Side-chain swaps in a nanobody against a sigma-70 ECF-like domain

The target is an RNA polymerase sigma-70 ECF-like HTH domain-containing protein from Phascolarctobacterium.

Target sequence: MDDFKKRARDWLHNSTREEFYAVLHEAKVSPRQYVVCEKRFVDGLMNYQIGMEMNISDKTVERDVAAAYESVLRVLKSRIKRSPLGARLCVVRPKGLFFMR

Starting nanobody, numbered sequentially along the chain: QVQLVESGGGLAQAGGSLRLSCAASGRTLSSYTMAWFRQPPGKEREFVAAGNPNSGSTYYADSVKGRFTISRDNAKNTVYLQMNSLKPEDTAVYYCAASDQVKVRSEKYYDYWGQGTQVTVSS

Predicted structure:
């Protein structure tokens, strides 16, 4: 279980912006979870900062992140089962040269 | 291949305003996170502002929040930084940058950079 959560977290931190939003949309996270994920992974805020901005407790943020991880895990597993190429979509994309063409 | 060119820098007095522009060529900016960074004299380059093309969300360094506004005009393939209530501490070379990565606040996430434009704020 922890290994899969770590993979989802690492994927979210290192995804392209396009794939990040595509996965969150497919995962059908709640509106609050969506905002929490943007603050966490796009803006890079810590849980206490997110709680301050949204006027919710740190524990509520923690719960939303955990629920989002579970939803994202389901989507990533589903993409792997549908296509062998889906496994490559879960690999951290190297920053830089390979996309300049 | 994205080419970014900043303009609009110059000399301003404290309390004044400037508007920076960053024109892109080679590719459209509609799918990129666009950001402004600045390098004050003798200091490391630091994040100023970014705009998310998907959600329209904007992100600001605490030091500029409420005073600076990032915006974009996709038709002109241009991003702007409106700088109001300028302070001498805002003196820096300002850089425009672009990324397709999810994170926005660190310069290491940006693959395309402009040459910079000097902003000097006198007291």
């Amino acid at each position: 279980m922890d290994d899969f959560k770590k993979r989802a977290r690492d994927w979210l931190h290192n995804s392209t912006r396009e794939e990040f939003y595509a996965v969150l949309h497919e995962a059908k996270v709640s509106p609050r979870q969506y905002v929490v994920c943007e603050k966490r992974f796009v803006d890079g805020l810590m849980n206490y900062q997110i709680g301050m901005e949204m006027n919710i407790s740190d524990k509520t943020v923690e719960r939303d992140v955990a629920a989002a991880y579970e939803s994202v895990l389901r989507v990533l597993k589903s993409r792997i089962k549908r296509s062998p190429l889906g496994a490559r979509l879960c690999v951290v994309r190297p920053k830089g040269l390979f996309f300049m063409r | 291949q994205v080419q970014l060119v900043e303009s609009g820098g110059g000399l301003a007095q404290a309390g004044g305003s400037l508007r920076l522009s960053c024109a892109a060529s080679g590719r459209t900016l509609s799918s990129y996170t666009m950001a402004w960074f600045r390098q004050p004299p003798g200091k490391e380059r630091e994040f100023v502002a970014a705009g998310n093309p998907n959600s329209g969300s904007t992100y600001y360094a605490d030091s500029v929040k409420g005073r600076f506004t990032i915006s974009r005009d996709n038709a002109k393939n241009t991003v702007y930084l409106q700088m109001n209530s300028l302070k001498p501490e805002d003196t820096a070379v300002y850089y425009c940058a672009a990324s397709d990565q999810v994170k926005v606040r660190s310069e290491k996430y940006y693959d395309y950079w402009g040459q910079g434009t000097q902003v000097t704020v006198s007291s």

Every structure and outcome here is a computed prediction, and none is a laboratory measurement.

The first candidate swaps S to T at position 55 in the binder's CDR2, where serine hydrogen-bonds to target E38. The swap likely favors complex formation. Threonine gives up that bond and rests against target Y21, so its added methyl group may gain more from the aromatic ring than the polar contact offered. T55 joins the parent sequence, the best design so far.

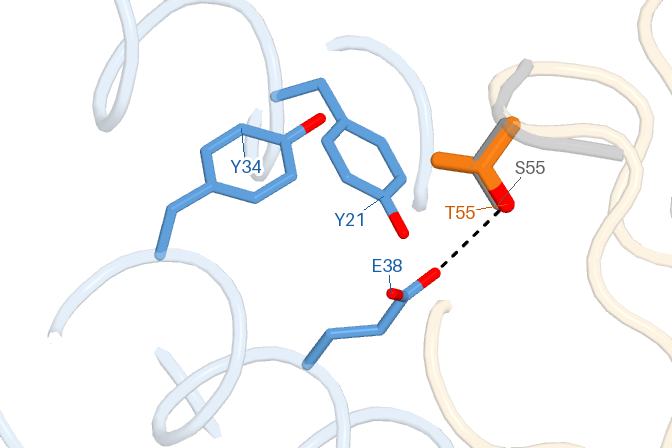
S to T at position 55 near Y21, Y34 and E38, with the old side chain gray, the new one orange and target residues blue. Here and below, any dashes link polar atoms that lie close in one sampled model; a bond that most other predictions lack is treated as absent in the text.

In CDR3, R105 forms a salt bridge with target D43 and hydrogen-bonds to its backbone. With R to N at position 105, predicted affinity falls far below that of the parent sequence. No reliable pose emerges, plausibly because asparagine lacks both arginine's charge and its reach.

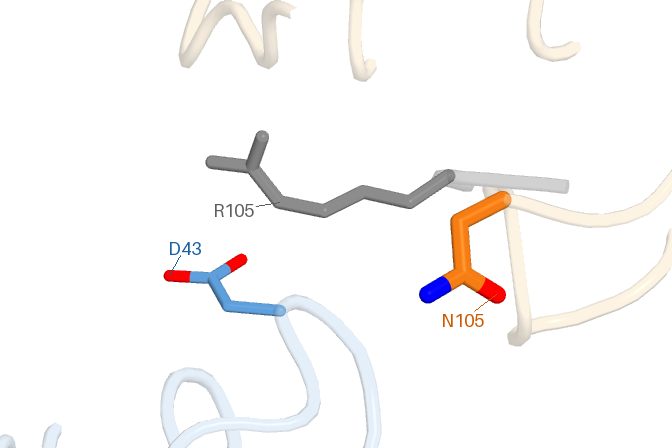
R to N at position 105, beside target D43.

Y59 in CDR2 lies against target V42 and D43. When Y to H at position 59 is introduced, modelled binding declines steeply. The complex cannot be placed with confidence, and the smaller ring may cover this patch poorly.

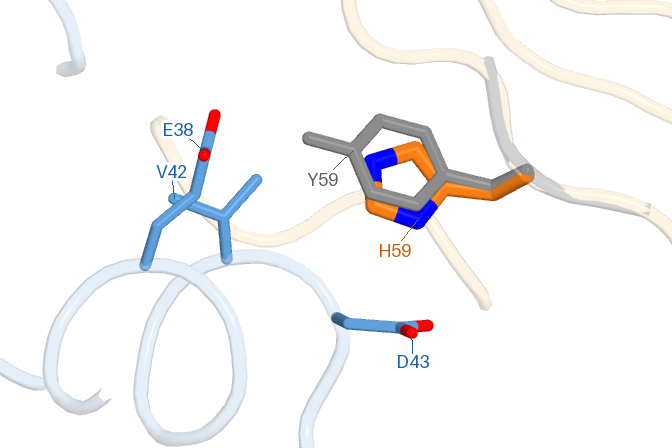
Y to H at position 59, overlaid on the earlier pose with target E38, V42 and D43.

The next candidate swaps Q to H at position 101, where the CDR3 glutamine only grazes target S15, T16 and R17. This variant is predicted to bind much better and becomes the parent sequence. Histidine settles against target N14, while binder V102 gains contact with F41 and Y59 loses V42. The flat ring may help seat the loop.

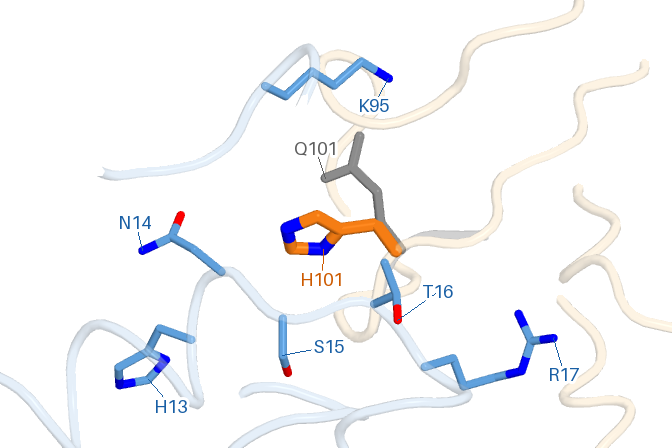
Q to H at position 101, with target H13 through R17 and K95.

V104 in CDR3 packs against target V42, and their backbones share a hydrogen bond. With V to N at position 104, the binder is expected to perform far worse than the parent sequence. It finds no dependable pose, suggesting that a polar amide is a poor partner for the nonpolar V42.

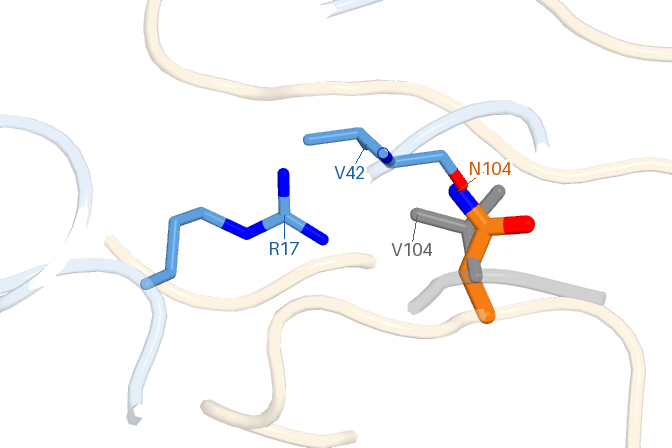
V to N at position 104, near target R17 and V42.

Another candidate swaps R to Q at position 105, replacing the arginine paired with target D43. Predicted affinity drops sharply, and the binder's placement is again uncertain. Glutamine is longer than asparagine but equally neutral, which points to the salt bridge as the likely requirement.

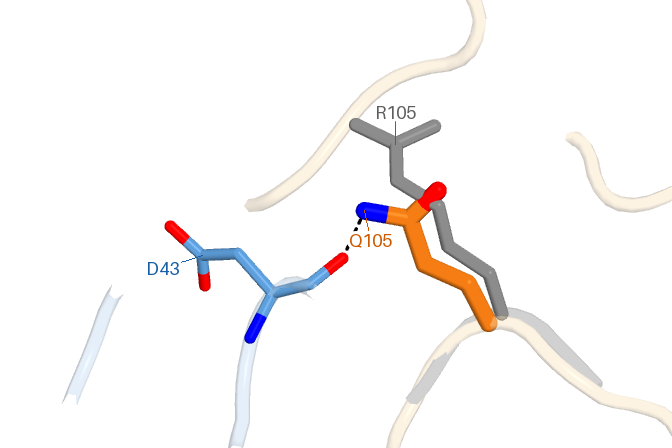
R to Q at position 105, beside target D43.

V102 in CDR3 touches target S15, F20, F41 and V42, with a backbone hydrogen bond to S15. Swapping V to N at position 102 likely disfavors complex formation. Asparagine adds hydrogen bonds to S15 and the L12 backbone, and binder K103 gains one to the F41 backbone, but position 102 loses its packing on F41 and V42. The new bonds apparently cannot repay the lost hydrophobic contact.

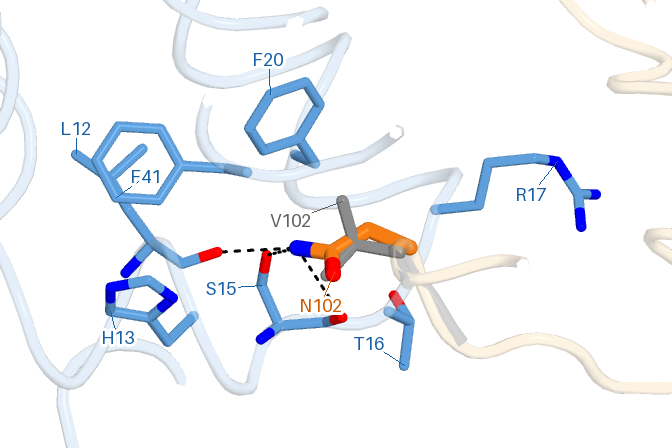
V to N at position 102, among target residues including L12, S15, F20 and F41.

The following candidate swaps H to I at position 101, removing the ring that rests on target N14. Computed affinity is greatly reduced relative to the parent sequence, and no convincing complex forms. A branched, nonpolar side chain may suit this polar stretch less well than either histidine or glutamine.

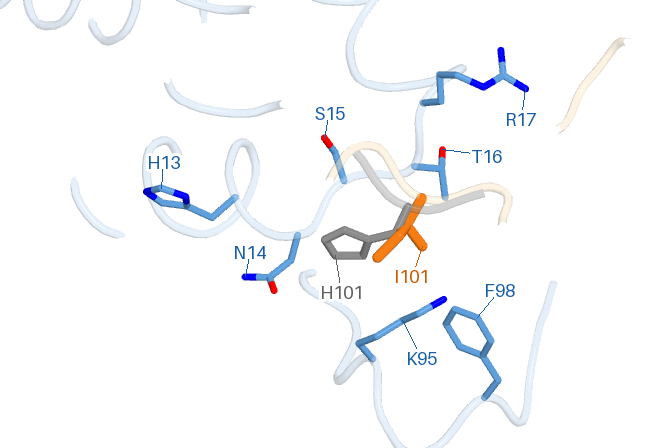
H to I at position 101, with target H13 through R17, K95 and F98.

In the current parent sequence, Y59 rests on target D43. When Y to D at position 59 is introduced, predicted binding deteriorates badly. The pose is unresolved, but aspartate both removes the ring and would put a negative charge beside D43, and either could be costly.

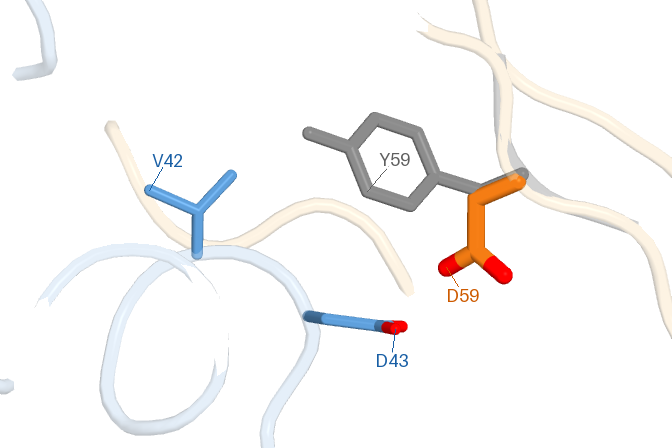
Y to D at position 59, overlaid on the earlier pose with target V42 and D43.

P53 in CDR2 packs against target R17. The variant with P to Y at position 53 is predicted to bind far worse and is dropped. Tyrosine makes no lasting target contact, and binder N54 stops packing on R17, although N52 gains a hydrogen bond to it. The compact, rigid proline probably shapes the loop to fit this arginine.

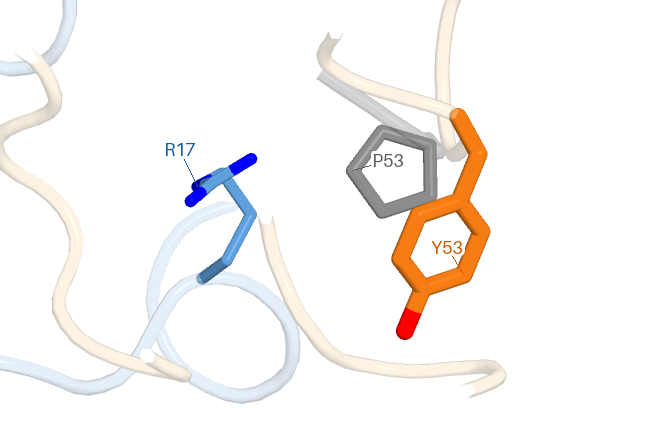
P to Y at position 53, beside target R17.

D111 in CDR3 forms a salt bridge with target K95. With D to S at position 111, the binder is expected to outperform the parent sequence, and the swap is carried forward. Serine has no persistent target contact, while binder Y59 regains V42. The contacts do not clearly explain the gain, though the K95 salt bridge appears dispensable.

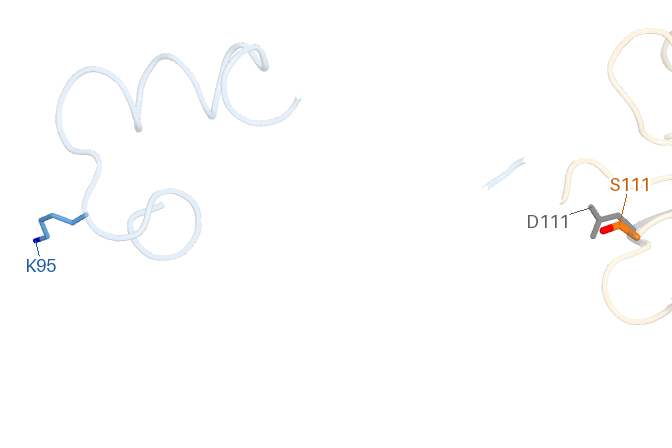
D to S at position 111, near target K95.

Y109 in CDR3 has no regular contact with the target. For Y to F at position 109, predicted affinity stays about the same, so tyrosine remains. Phenylalanine also stays clear of the target, suggesting that the hydroxyl contributes little.

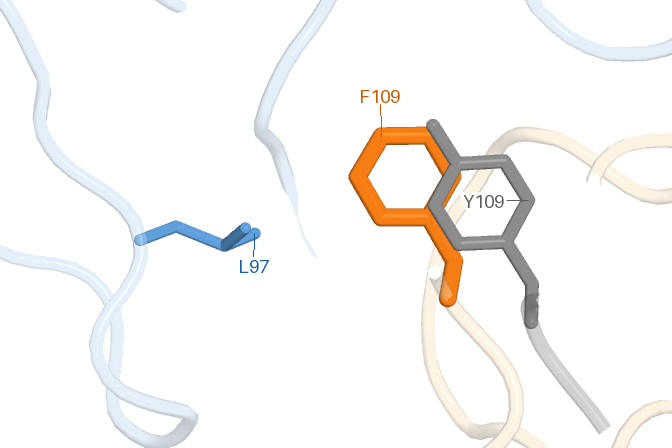
Y to F at position 109, near target L97.

The next candidate swaps V to F at position 104, where valine meets target V42 through both side chain and backbone. The swap likely disfavors complex formation strongly. Phenylalanine touches V42 and D43, and binder V102 reaches R17, but the backbone bond to V42 disappears, as does Y59's contact with V42. The ring seems too bulky to let the backbones meet.

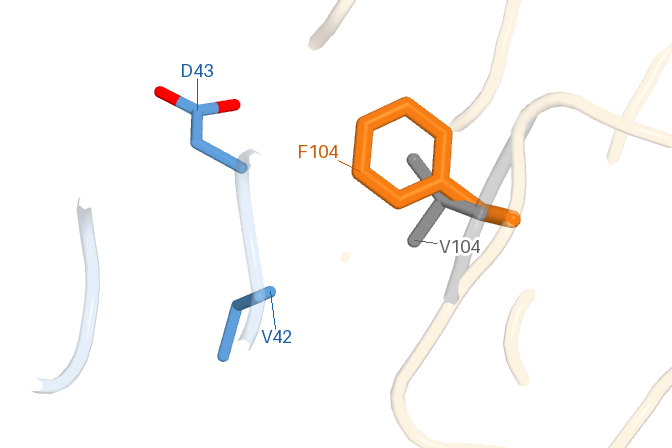
V to F at position 104, with the old binder overlaid on the new pose beside target V42 and D43.

D100 in CDR3 makes a backbone-to-backbone hydrogen bond with target R17. With D to A at position 100, modelled affinity roughly matches that of the parent sequence, which is retained. The bond survives, presumably because it needs no particular side chain, and binder H101 picks up a contact with target P94 to no evident benefit.

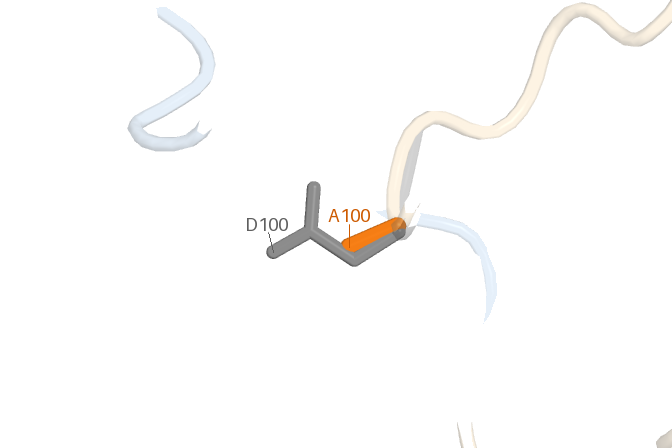
D to A at position 100, with the old binder overlaid on the new pose and no target residue close enough to draw.

Y59 now lies against both V42 and D43 of the target. When Y to F at position 59 is introduced, predicted binding declines markedly. Phenylalanine keeps those contacts and adds E38, to which binder T55 and S57 also hydrogen-bond. The missing hydroxyl seems to matter, but the contacts do not show why.

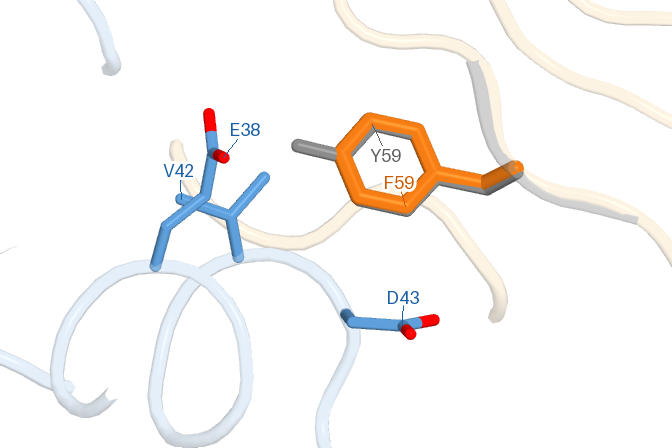
Y to F at position 59, with the old binder overlaid on the new pose beside target E38, V42 and D43.

Y to H at position 59 is tried again, now in the updated parent sequence, where tyrosine spans target V42 and D43. This variant is predicted to bind much worse and is set aside. Histidine touches and hydrogen-bonds to D43 but loses V42. Together with the aspartate and phenylalanine results, this suggests that the site needs tyrosine's full ring and hydroxyl.

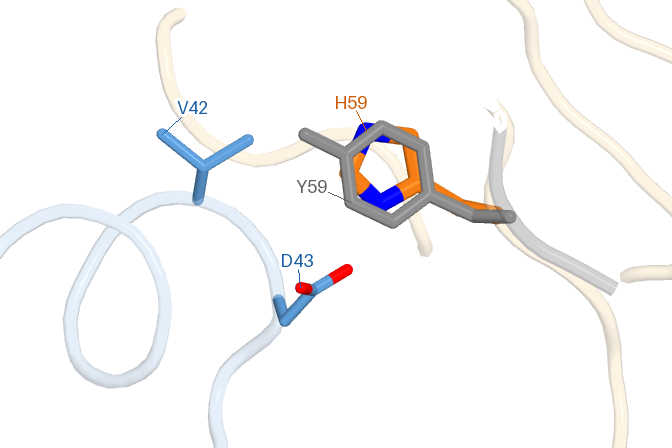
Y to H at position 59, beside target V42 and D43.

Another candidate swaps V to Q at position 104, replacing the valine that packs and backbone-bonds with target V42. This form is expected to perform far below the parent sequence. Glutamine still touches V42, but the backbone bond is gone and binder Y59 loses V42 too. Given asparagine and phenylalanine as well, the position appears to need a side chain both small and nonpolar.

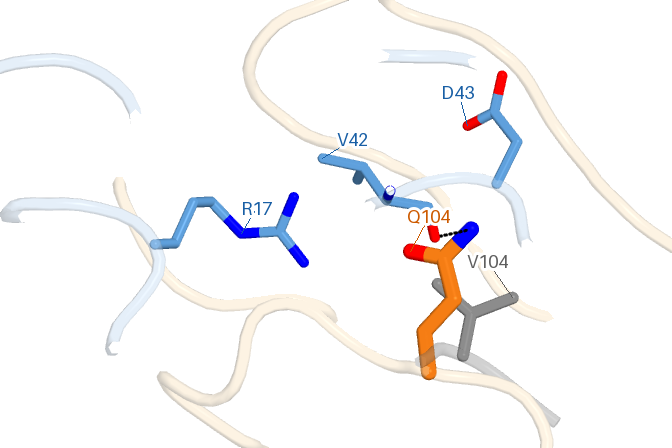
V to Q at position 104, with the old binder overlaid on the new pose near target R17, V42 and D43.

The next candidate swaps D to K at position 100, reversing the charge of the residue whose backbone bonds to target R17. Predicted affinity is essentially unchanged, and aspartate stays. The bond persists as it does with alanine, so side-chain charge seems unimportant here.

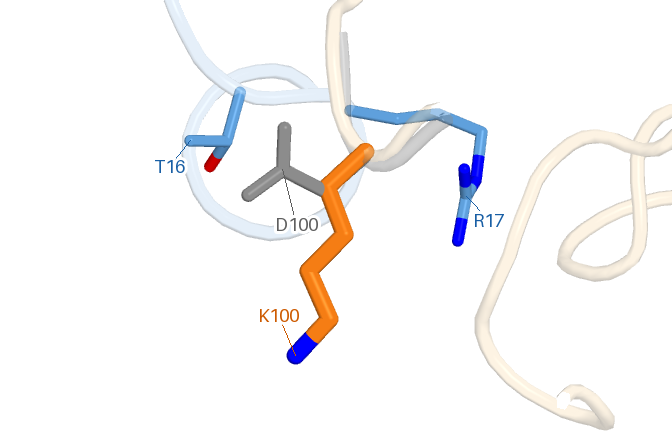
D to K at position 100, near target T16 and R17.

The best design overall carries S to T at position 55, Q to H at position 101 and D to S at position 111. It has a confidently modelled interface and is predicted to bind far better than the starting nanobody.

Final sequence: QVQLVESGGGLAQAGGSLRLSCAASGRTLSSYTMAWFRQPPGKEREFVAAGNPNTGSTYYADSVKGRFTISRDNAKNTVYLQMNSLKPEDTAVYYCAASDHVKVRSEKYYSYWGQGTQVTVSS

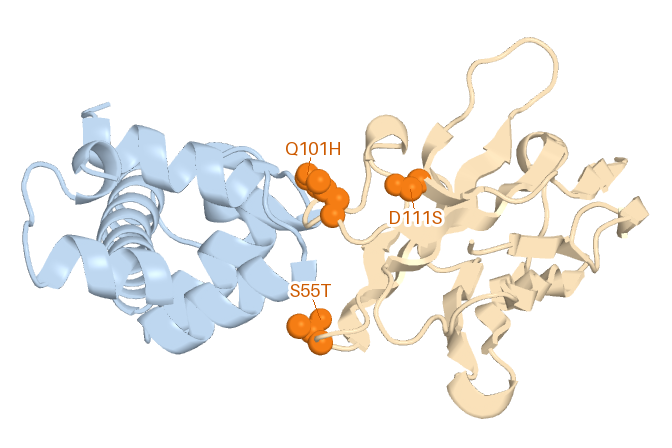
The final complex, with the target pale blue, the binder pale orange and the changed side chains as orange spheres.

Against this target, the predictions favor small hydrophobic side chains in CDR3: V102 against F20, F41 and V42, and V104 with its backbone bonded to V42. Around them, they favor a positively charged R105 for D43, Y59 across V42 and D43, P53 against R17 and T55 against Y21. Histidine is preferred at 101, although its N14 contact does not persist in the final model, and serine is preferred to aspartate at 111. Binder S31, T33 and N54 also hydrogen-bond to R17, N52 to Y21 and K103 to H13, but these positions remain untested. Position 100 works through its backbone and tolerates varied side chains, and 109 accepts phenylalanine. The predictions weigh against amides at 102 or 104, bulky rings at 53 or 104, neutral replacements at 105, isoleucine at 101 and every tested substitute for Y59, even when a swap brings new hydrogen bonds.